Biochemist: The target is the DegV family EDD domain protein from Amedibacillus dolichus: MIRILADTSTLYSTAEGKEKNIIITPLSVSLDNQTYREFDEISSKQFLEMLKNGSMPVSSQPSIGDKMDIYASYENDEIIDLTIADGLSGTYQSACMARSEQPHAKHIHVVNTTTLCGPHRYLVQKAIKLVEQGIGCEEILAALQESINDNISFLIPQDYSFLKRGGRLTPAAAALGGLLKLVAIMTQTSDGSRLEKYAVKRTWKGAMEEMLKCFKERGINQDYYISVAHADNLERAEYVKSIVEKELQCEVEILELSPVFITQGGPGCVALQAIKR

The starting minibinder is: MRRLSDEEIRELIRKYIAELRELAKRSYPASRRSLEEVRRRVRELIREHASSPEQAEELRRFFREAIRGVRLPG

Co-folded model of the target and the binder:
């Protein structure tokens, strides 16, 4: 039997994953010396309230032991573990460690998806659908890689200081200043391991035009899963969705960012993402 | 080569893990590289100092149990 594993970077809770036969492990946030598994122990709404009163949070991955225990529970199965982008999280490295300690390691496929949020969410949806169709493990991995090879992510922070503190920026991006009242468009480096500056615009309209230009140049169309994720900024997410749907004649899903993503991108951030189906 | 005793090996493993935990509190990029480095150092330590395949396996199990609680930044 083939088991699909992922984490809350997919924006699925553990419970939502269970309903879909996907084993979701929660990422965590820490604030004021307390650690919370996102969704399970703290909602995004609760987390936003806590940020008003607390110190700056940090995010963490599942413990290595949690991953080991999950792998051991499926010793007779093929395991496909789809991790959040290595470099933006240590989850891939921890999963590789957990795999190496298993007698059935050859049946554990740890995949650095180089994705997060919407694209990562889509990859687990694709994986479980292929499992349900009776597709073999090697063929599933190849199909997922095709999608992974064709994805793009844009992040527009409302407060750049959250990204600067998070340690996921390239050195050049971490050194950026003078962004007050500007709209920064961030994207992943080519290996997906860090965030870098894509463009800086004076208006949200200019930023939207820049992201649309990129989507058009890349040929993003109905063969792509497209999402807009936000941290307490539904109005902006709806603005982005309406424009992308109109200009590209595609469906766009609105998603709500989890506490871990709020920790890194800050309240008010918006992410426009696409991945080839 | 001066072989370390079983307890000396275990103490070094605990020390490497404690250093990793401390670093994970402060720095995401450094802590990720540090997990890879700890794994490598433990493999070398066991290869160099274990007196038998059975002891090597026991030390790998000890490391496996000791590292379970490590939670790297996400």
């Amino acid at each position: 039997m083939i088991r699909i594993l992922a984490d809350t970077s997919t924006l699925y809770s553990t419970a939502e994953g269970k309903e879909k036969n996907i084993i979701i492990t929660p990422l965590s946030v820490s604030l004021d010396n307390q650690t919370y598994r996102e969704f399970d122990e703290i909602s995004s709404k609760q987390f936003l309230e806590m940020l008003k009163n607390g110190s700056m949070p940090v995010s963490s991955q599942p413990s290595i032991g949690d991953k080991m225990d999950i792998y051991a529970s499926y010793e007779n199965d093929e395991i496909i573990d789809l991790t959040i982008a290595d470099g933006l999280s240590g989850t891939y490295q921890s999963a590789c460690m957990a795999r190496s300690e298993q007698p059935h390691a050859k049946h554990i496929h740890v995949v650095n998806t180089t994705t997060l949020c919407g694209p990562h969410r889509y990859l687990v949806q694709k994986a479980i659908k292929l499992v349900e169709q009776g597709i073999g493990c090697e063929e599933i991995l190849a199909a997922l890689q095709e999608s992974i090879n064709d994805n793009i992510s844009f992040l527009i922070p409302q407060d750049y200081s959250f990204l600067k503190r998070g340690g996921r920026l390239t050195p050049a991006a971490a050194a950026l200043g003078g962004l007050l009242k500007l709209v920064a468009i961030m994207t992943q480096t080519s290996d997906g391991s860090r965030l870098e500056k894509y463009a800086v615009k004076r208006t949200w309209k200019g930023a939207m035009e820049e992201m649309l230009k990129c989507f058009k140049e890349r040929g993003i169309n109905q063969d792509y899963y497209i999402s807009v994720a936000h941290a307490d900024n539904l109005e902006r997410a709806e603005y982005v969705k309406s424009i992308v749907e109109k200009e590209l004649q595609c469906e766009v899903e609105i998603l709500e960012l989890s506490p871990v993503f709020i920790t890194q991108g800050g309240p008010g951030c918006v992410a426009l993402q696409a991945i080839k189906r | 080569m001066r072989r370390l005793s079983d307890e000396e090996i275990r103490e070094l493993i605990r020390k490497y893990i404690a250093e990793l935990r401390e670093l994970a509190k402060r720095s995401y990029p450094a802590s990720r590289r540090s997990l890879e480095e700890v794994r490598r150092r433990v493999r070398e330590l066991i290869r160099e100092h274990a007196s038998s395949p059975e002891q090597a396996e026991e030390l790998r199990r000890f490391f496996r149990e000791a590292i379970r609680g490590v939670r790297l930044p996400g």

Structural biologist: Every structure and outcome we discuss is computed, not measured.

Biochemist: Is predicted binding gained or reduced with R39K+L72R in the binder?

Structural biologist: Greatly reduced. In the starting design, our reference, R39 lies against target M97 and hydrogen-bonds to S100, while binder L72 pairs backbones with target Q61. The variant cannot be placed reliably, so neither mutation can be singled out.

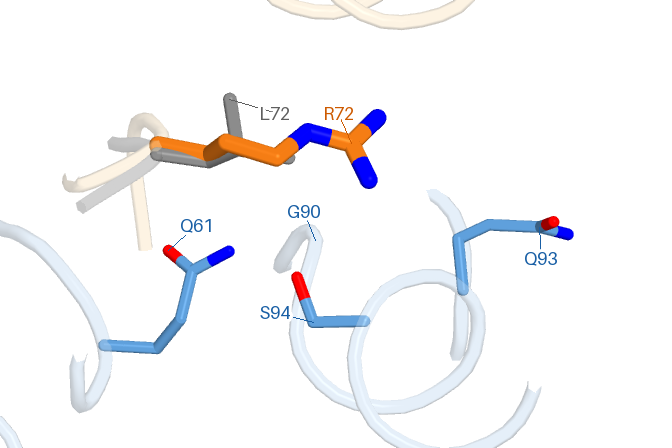
L72R near target Q61, G90, Q93 and S94, with the old side chain gray, the new one orange and target residues blue. In every panel, a dashed line is a polar contact in that particular model; a bond that most other predictions lack is treated as absent in the text.

Biochemist: Does L35I+I67T hurt predicted binding?

Structural biologist: Yes, badly. Binder L35 and I67, on the second and third helices, both contact target I64. The variant's pose is uncertain, but polar threonine may suit that hydrophobic spot poorly.

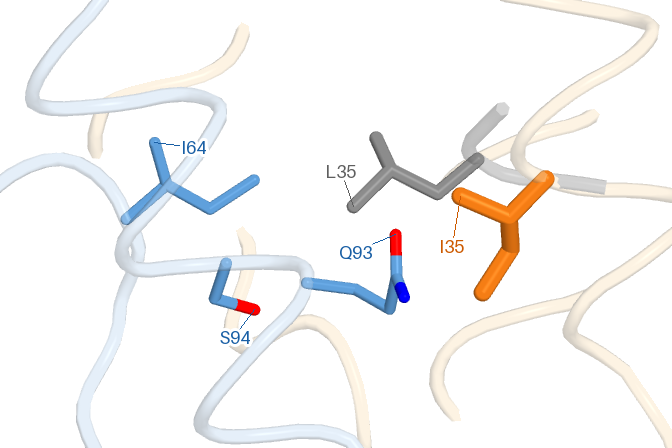
L35I, laid onto the reference pose, near target I64, Q93 and S94.

Biochemist: True or false: R32Q+L35M+V70A+G74A would boost predicted affinity.

Structural biologist: False; it falls sharply, and no dependable pose emerges. Glutamine cannot keep R32's salt bridge to target D86, and alanine offers target I64 less surface than V70 does. Either could contribute.

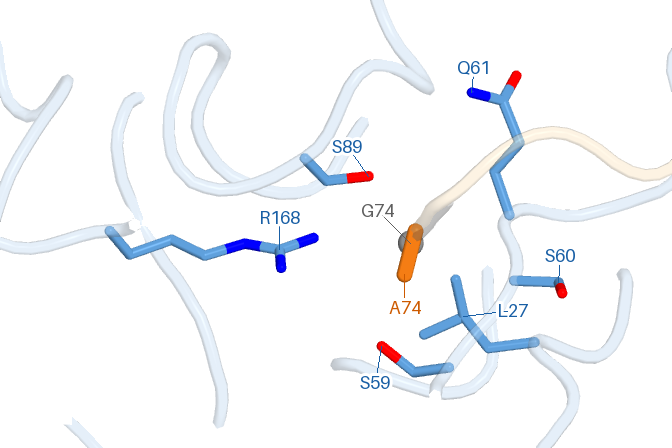
G74A near target L27, S59, Q61 and S89.

Biochemist: Claim: L35I+R71K and the reference are predicted to bind about equally. True or false?

Structural biologist: True. Binder I35 only grazes target I64, and K71 keeps contact with target S63 but loses the hydrogen bond to Q61's backbone. This tolerance points to I67T as the likelier problem in L35I+I67T. The reference stays.

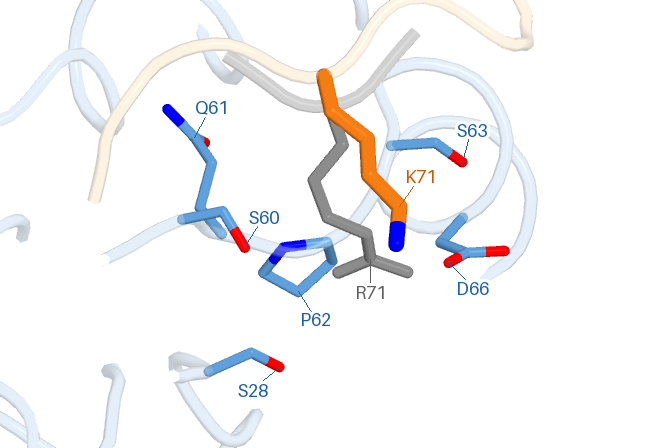
R71K near target S60, Q61 and S63.

Biochemist: Estimate whether Y28F+L35A improves, impairs or maintains binding.

Structural biologist: It likely improves it, and becomes the reference. Binder Y28 hydrogen-bonds to the backbone of target G87, S89 and G90; F28, lacking the hydroxyl, rests against G167 instead. Binder A35 keeps target Q93 but lets go of I64. These mostly lost contacts don't explain the gain.

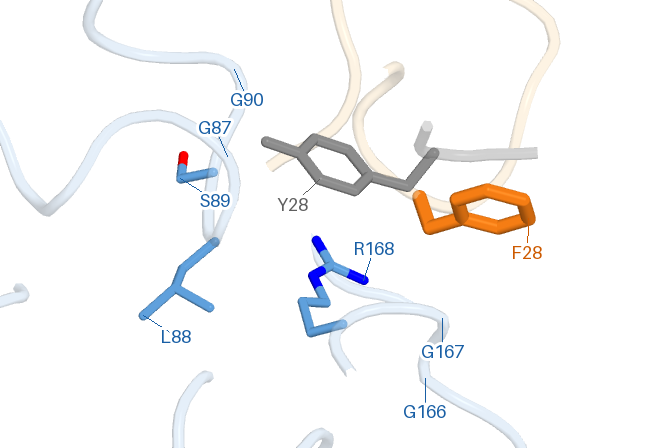
Y28F near target G87, S89, G90 and G167.

Biochemist: Predicted verdict on S27N+F28L+P73L+G74A?

Structural biologist: Detrimental. Binder N27 loses serine's faint contacts, and L28 moves from target G167 to L88, S89 and R168. In the binder's tail, L73 keeps proline's backbone bonds, but A74 loses glycine's to target S59 and R168, which may be part of the cost.

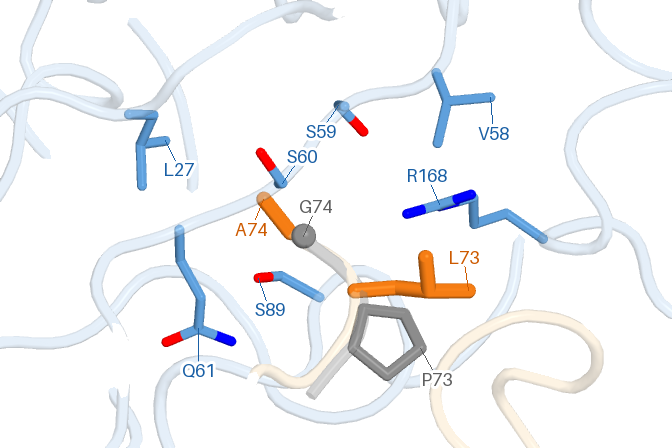
G74A and P73L near target S59, Q61, S89 and R168.

Biochemist: Is modelled binding gained or reduced with P29S+L72N?

Structural biologist: Much reduced, with no trustworthy pose. Binder P29 sits against target G87, S89 and R168, and L72 against Q93. Making both polar may weaken that packing.

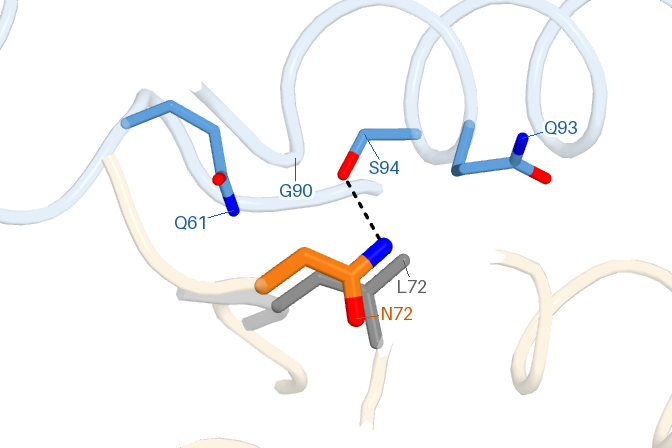
L72N near target Q61, G90, Q93 and S94.

Biochemist: Does R32Y+E36L hurt computed binding?

Structural biologist: Yes. Binder Y32 lies along target G87, G90 and Q93, and L36 touches Q93. But arginine's salt bridge to target D86 goes without a polar replacement, a plausible cost.

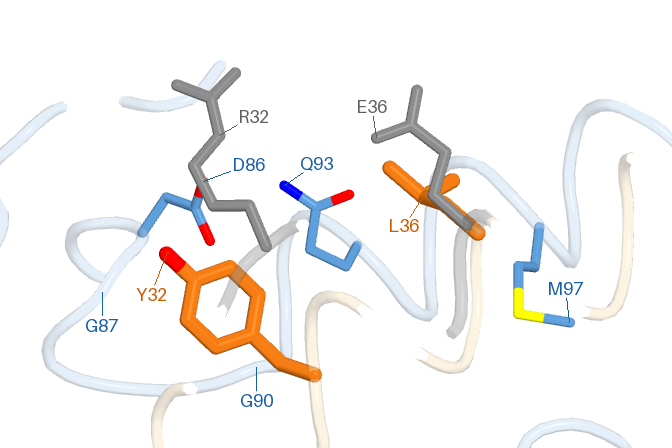
R32Y and E36L, with the old binder laid onto the new pose, near target D86, G87 and Q93.

Biochemist: True or false: R32Y+E36S+R60K+L72F would raise expected affinity.

Structural biologist: False; it goes down. Binder F72 spreads across target Q61, G90, Q93 and S94, but Y32 only brushes D86, S36 hardly reaches M97, and K60 makes no lasting contact. Again, the lost D86 salt bridge may matter.

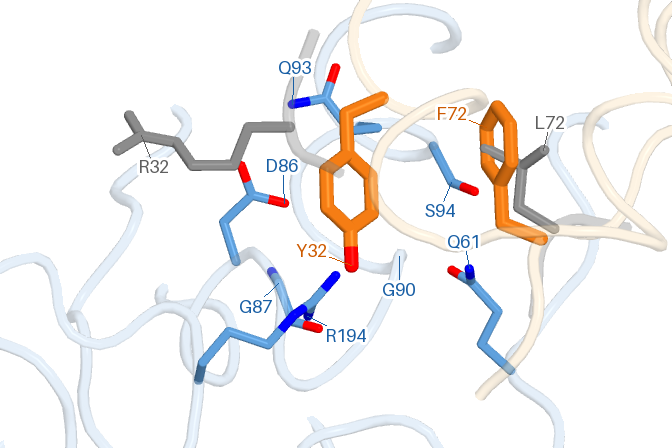
L72F and R32Y near target Q61, D86, Q93 and S94.

Biochemist: Claim: R32H+P73Y matches the reference in predicted binding. True or false?

Structural biologist: False; it is far weaker. Binder H32 reaches target D86 with a hydrogen bond in place of the salt bridge. Y73 loses proline's backbone bonds to target Q61 and G90, suggesting a poorly seated tail.

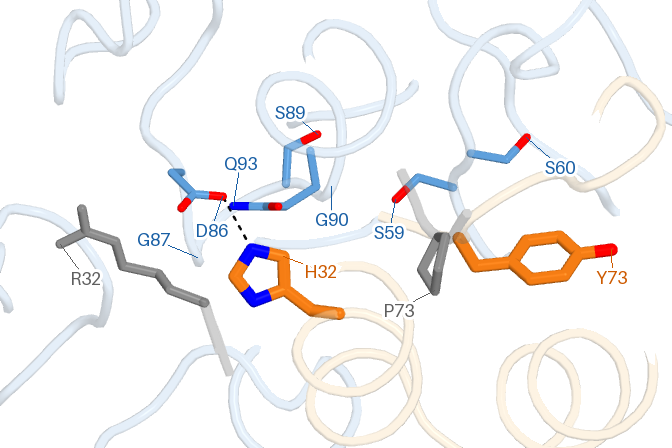
P73Y and R32H near target S59, D86 and G90.

Biochemist: Would you expect R32Y+G74L to improve, impair or maintain binding?

Structural biologist: It likely improves it, and is the new reference. Where glycine offers only backbone, binder L74 nestles against target L27, S59, S60, S89 and V260, and pairs backbones with S59 and G90. Binder Y32 now hydrogen-bonds to target D86 and G87's backbone. Since the earlier R32Y variants fare worse, I suspect leucine's hydrophobic anchoring, though it is never tested alone.

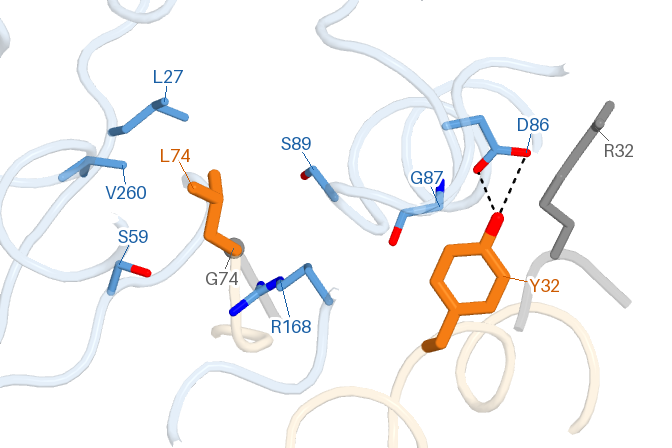
G74L and R32Y near target L27, S59, D86 and V260.

Biochemist: What is the computed verdict on F28H+A35Q+R39N+L74A?

Structural biologist: Strongly detrimental. Binder Q35 gains a hydrogen bond to target Q93's backbone, but H28 leaves the target, N39 loses arginine's salt bridge to target E101, and A74 falls short of target L27 and V260. The damage may be shared.

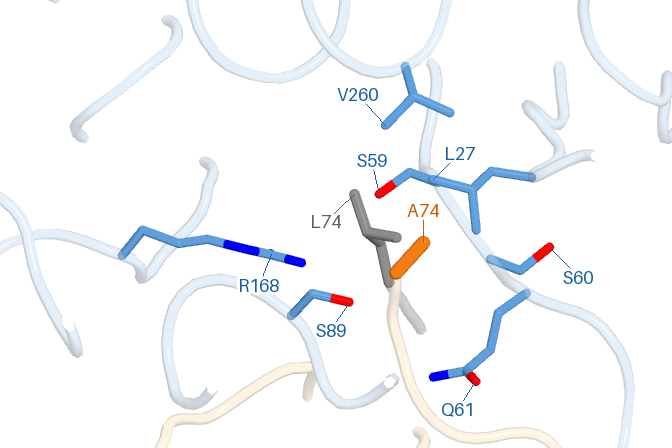
L74A near target L27, S59 and V260.

Biochemist: Is predicted binding gained or reduced with E19D+P29E+R43H+I46V?

Structural biologist: Gained, so this becomes the reference. Binder E29 forms a salt bridge with target R194, whereas proline only skims G167. H43 replaces a salt bridge to target E101 with a hydrogen bond, and binder positions 19 and 46 make no stable contact before or after. The new charge pair is a plausible, unisolated cause.

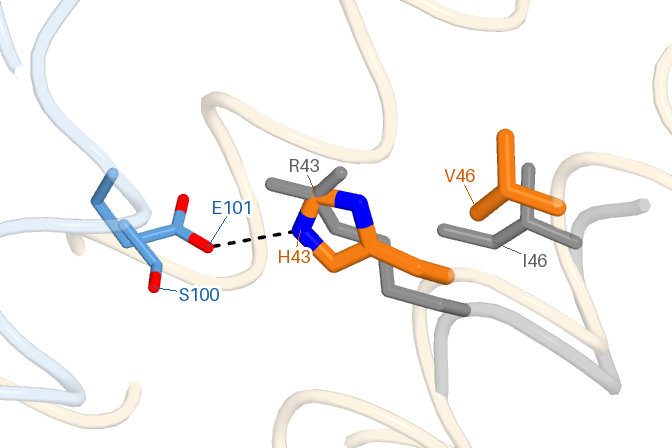
R43H and I46V, with target S100 and E101.

Biochemist: Does E36V+R39L+H43K+L72Y hurt modelled binding?

Structural biologist: Yes, severely, and the pose is unresolved. Leucine cannot keep R39's salt bridge to target E101, but the variant also alters H43, another partner of E101, and L72, whose backbone holds target Q61. The cause stays open.

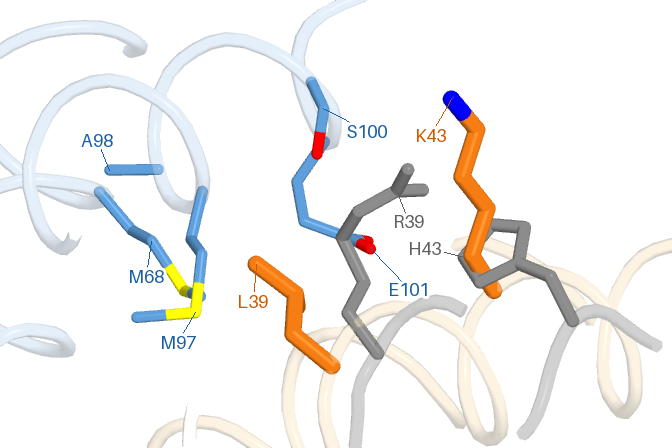
R39L and H43K near target M97, S100 and E101.

Biochemist: True or false: E36L+I67V would boost computed affinity.

Structural biologist: False; it stays level, and the reference stands. Binder L36 meets target C96 and M97, and V67 keeps I64 while adding M97. Meanwhile binder F63 loses target M97 and V70 loses I64, so the hydrophobic gains and losses may cancel.

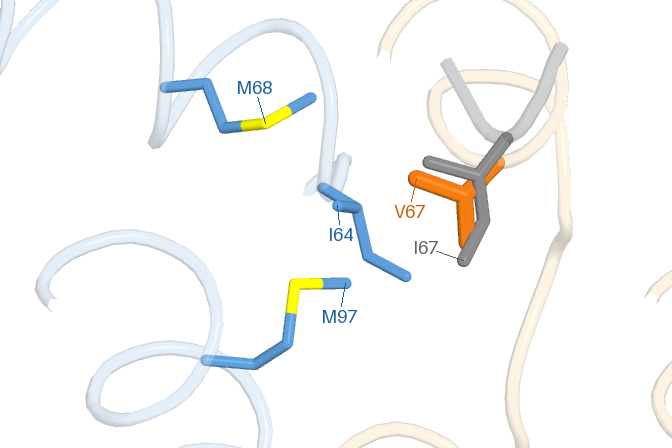
I67V near target I64, M68 and M97.

Biochemist: Claim: R39M+R71L and the reference have about equal predicted binding. True or false?

Structural biologist: False; the variant is much weaker. Binder M39 still touches target M97 but cannot pair with E101's charge. L71 shifts to target T35, giving up S60 and the hydrogen bond to Q61. Nonpolar side chains seem ill suited to these polar partners.

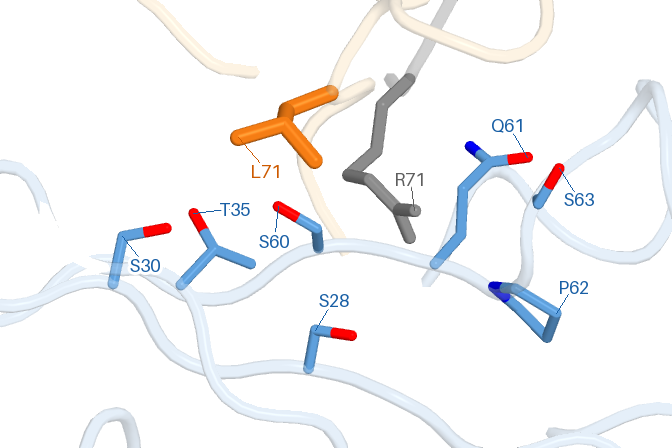
R71L near target T35, S60 and Q61.

Biochemist: Estimate whether R33L+E36L+R39K+R71Q improves, impairs or maintains binding.

Structural biologist: It likely impairs it. Binder K39 preserves the salt bridge to target E101, Q71 hydrogen-bonds to target S30, T35 and S60, and L36 contacts C96 and M97. However, binder L33 loses arginine's hydrogen bond to target Q93, and the binder's E29 and Y32 lose their bonds to R194 and D86. Those losses may outweigh the gains.

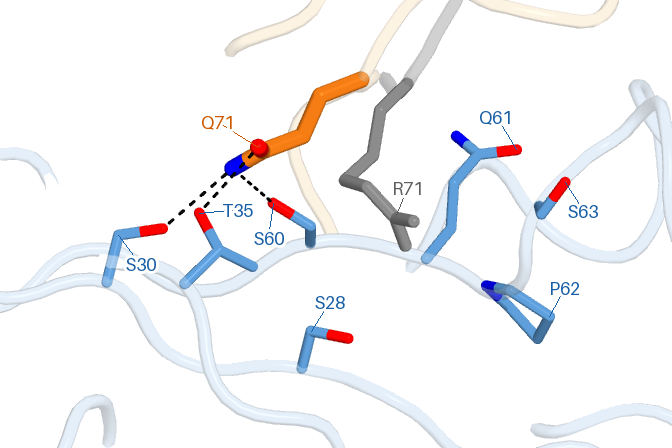
R71Q near target S30, T35 and S60.

Biochemist: Which design comes out best?

Structural biologist: The one carrying Y28F+L35A, R32Y+G74L and E19D+P29E+R43H+I46V. It is predicted to bind far better than the start, with a confidently modelled interface.

Its sequence is: MRRLSDEEIRELIRKYIADLRELAKRSFEASYRSAEEVRRRVHELVREHASSPEQAEELRRFFREAIRGVRLPL

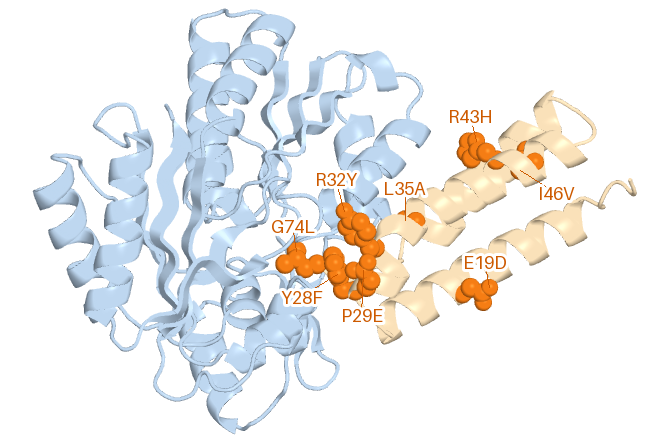
The final complex, with the target pale blue, the binder pale orange and side chains that differ from the start as orange spheres.

Biochemist: What does this target want from a binder?

Structural biologist: The predictions favor a tail whose backbone, from binder positions 70 to 74, hydrogen-bonds to target I64, Q61 and S59, ending in a leucine against L27 and V260. On the binder's second helix, they favor phenylalanine at 28, an acid at 29 for target R194, tyrosine at 32 for D86 when accompanied by L74, and arginine at 33 for Q93. Position 35 can be small.

Around target E101, they favor a positive charge at binder 39, supported by H43 and R64. Binder F63, I67 and V70 provide hydrophobic cover for target M97 and I64, R68 pairs with target D69, and position 71 does best with arginine or lysine.

They disfavor uncharged residues at binder 39, threonine at 67, alanine at 74, and replacing L72 or P73. Those mutations all come in combinations, so each warning is an inference.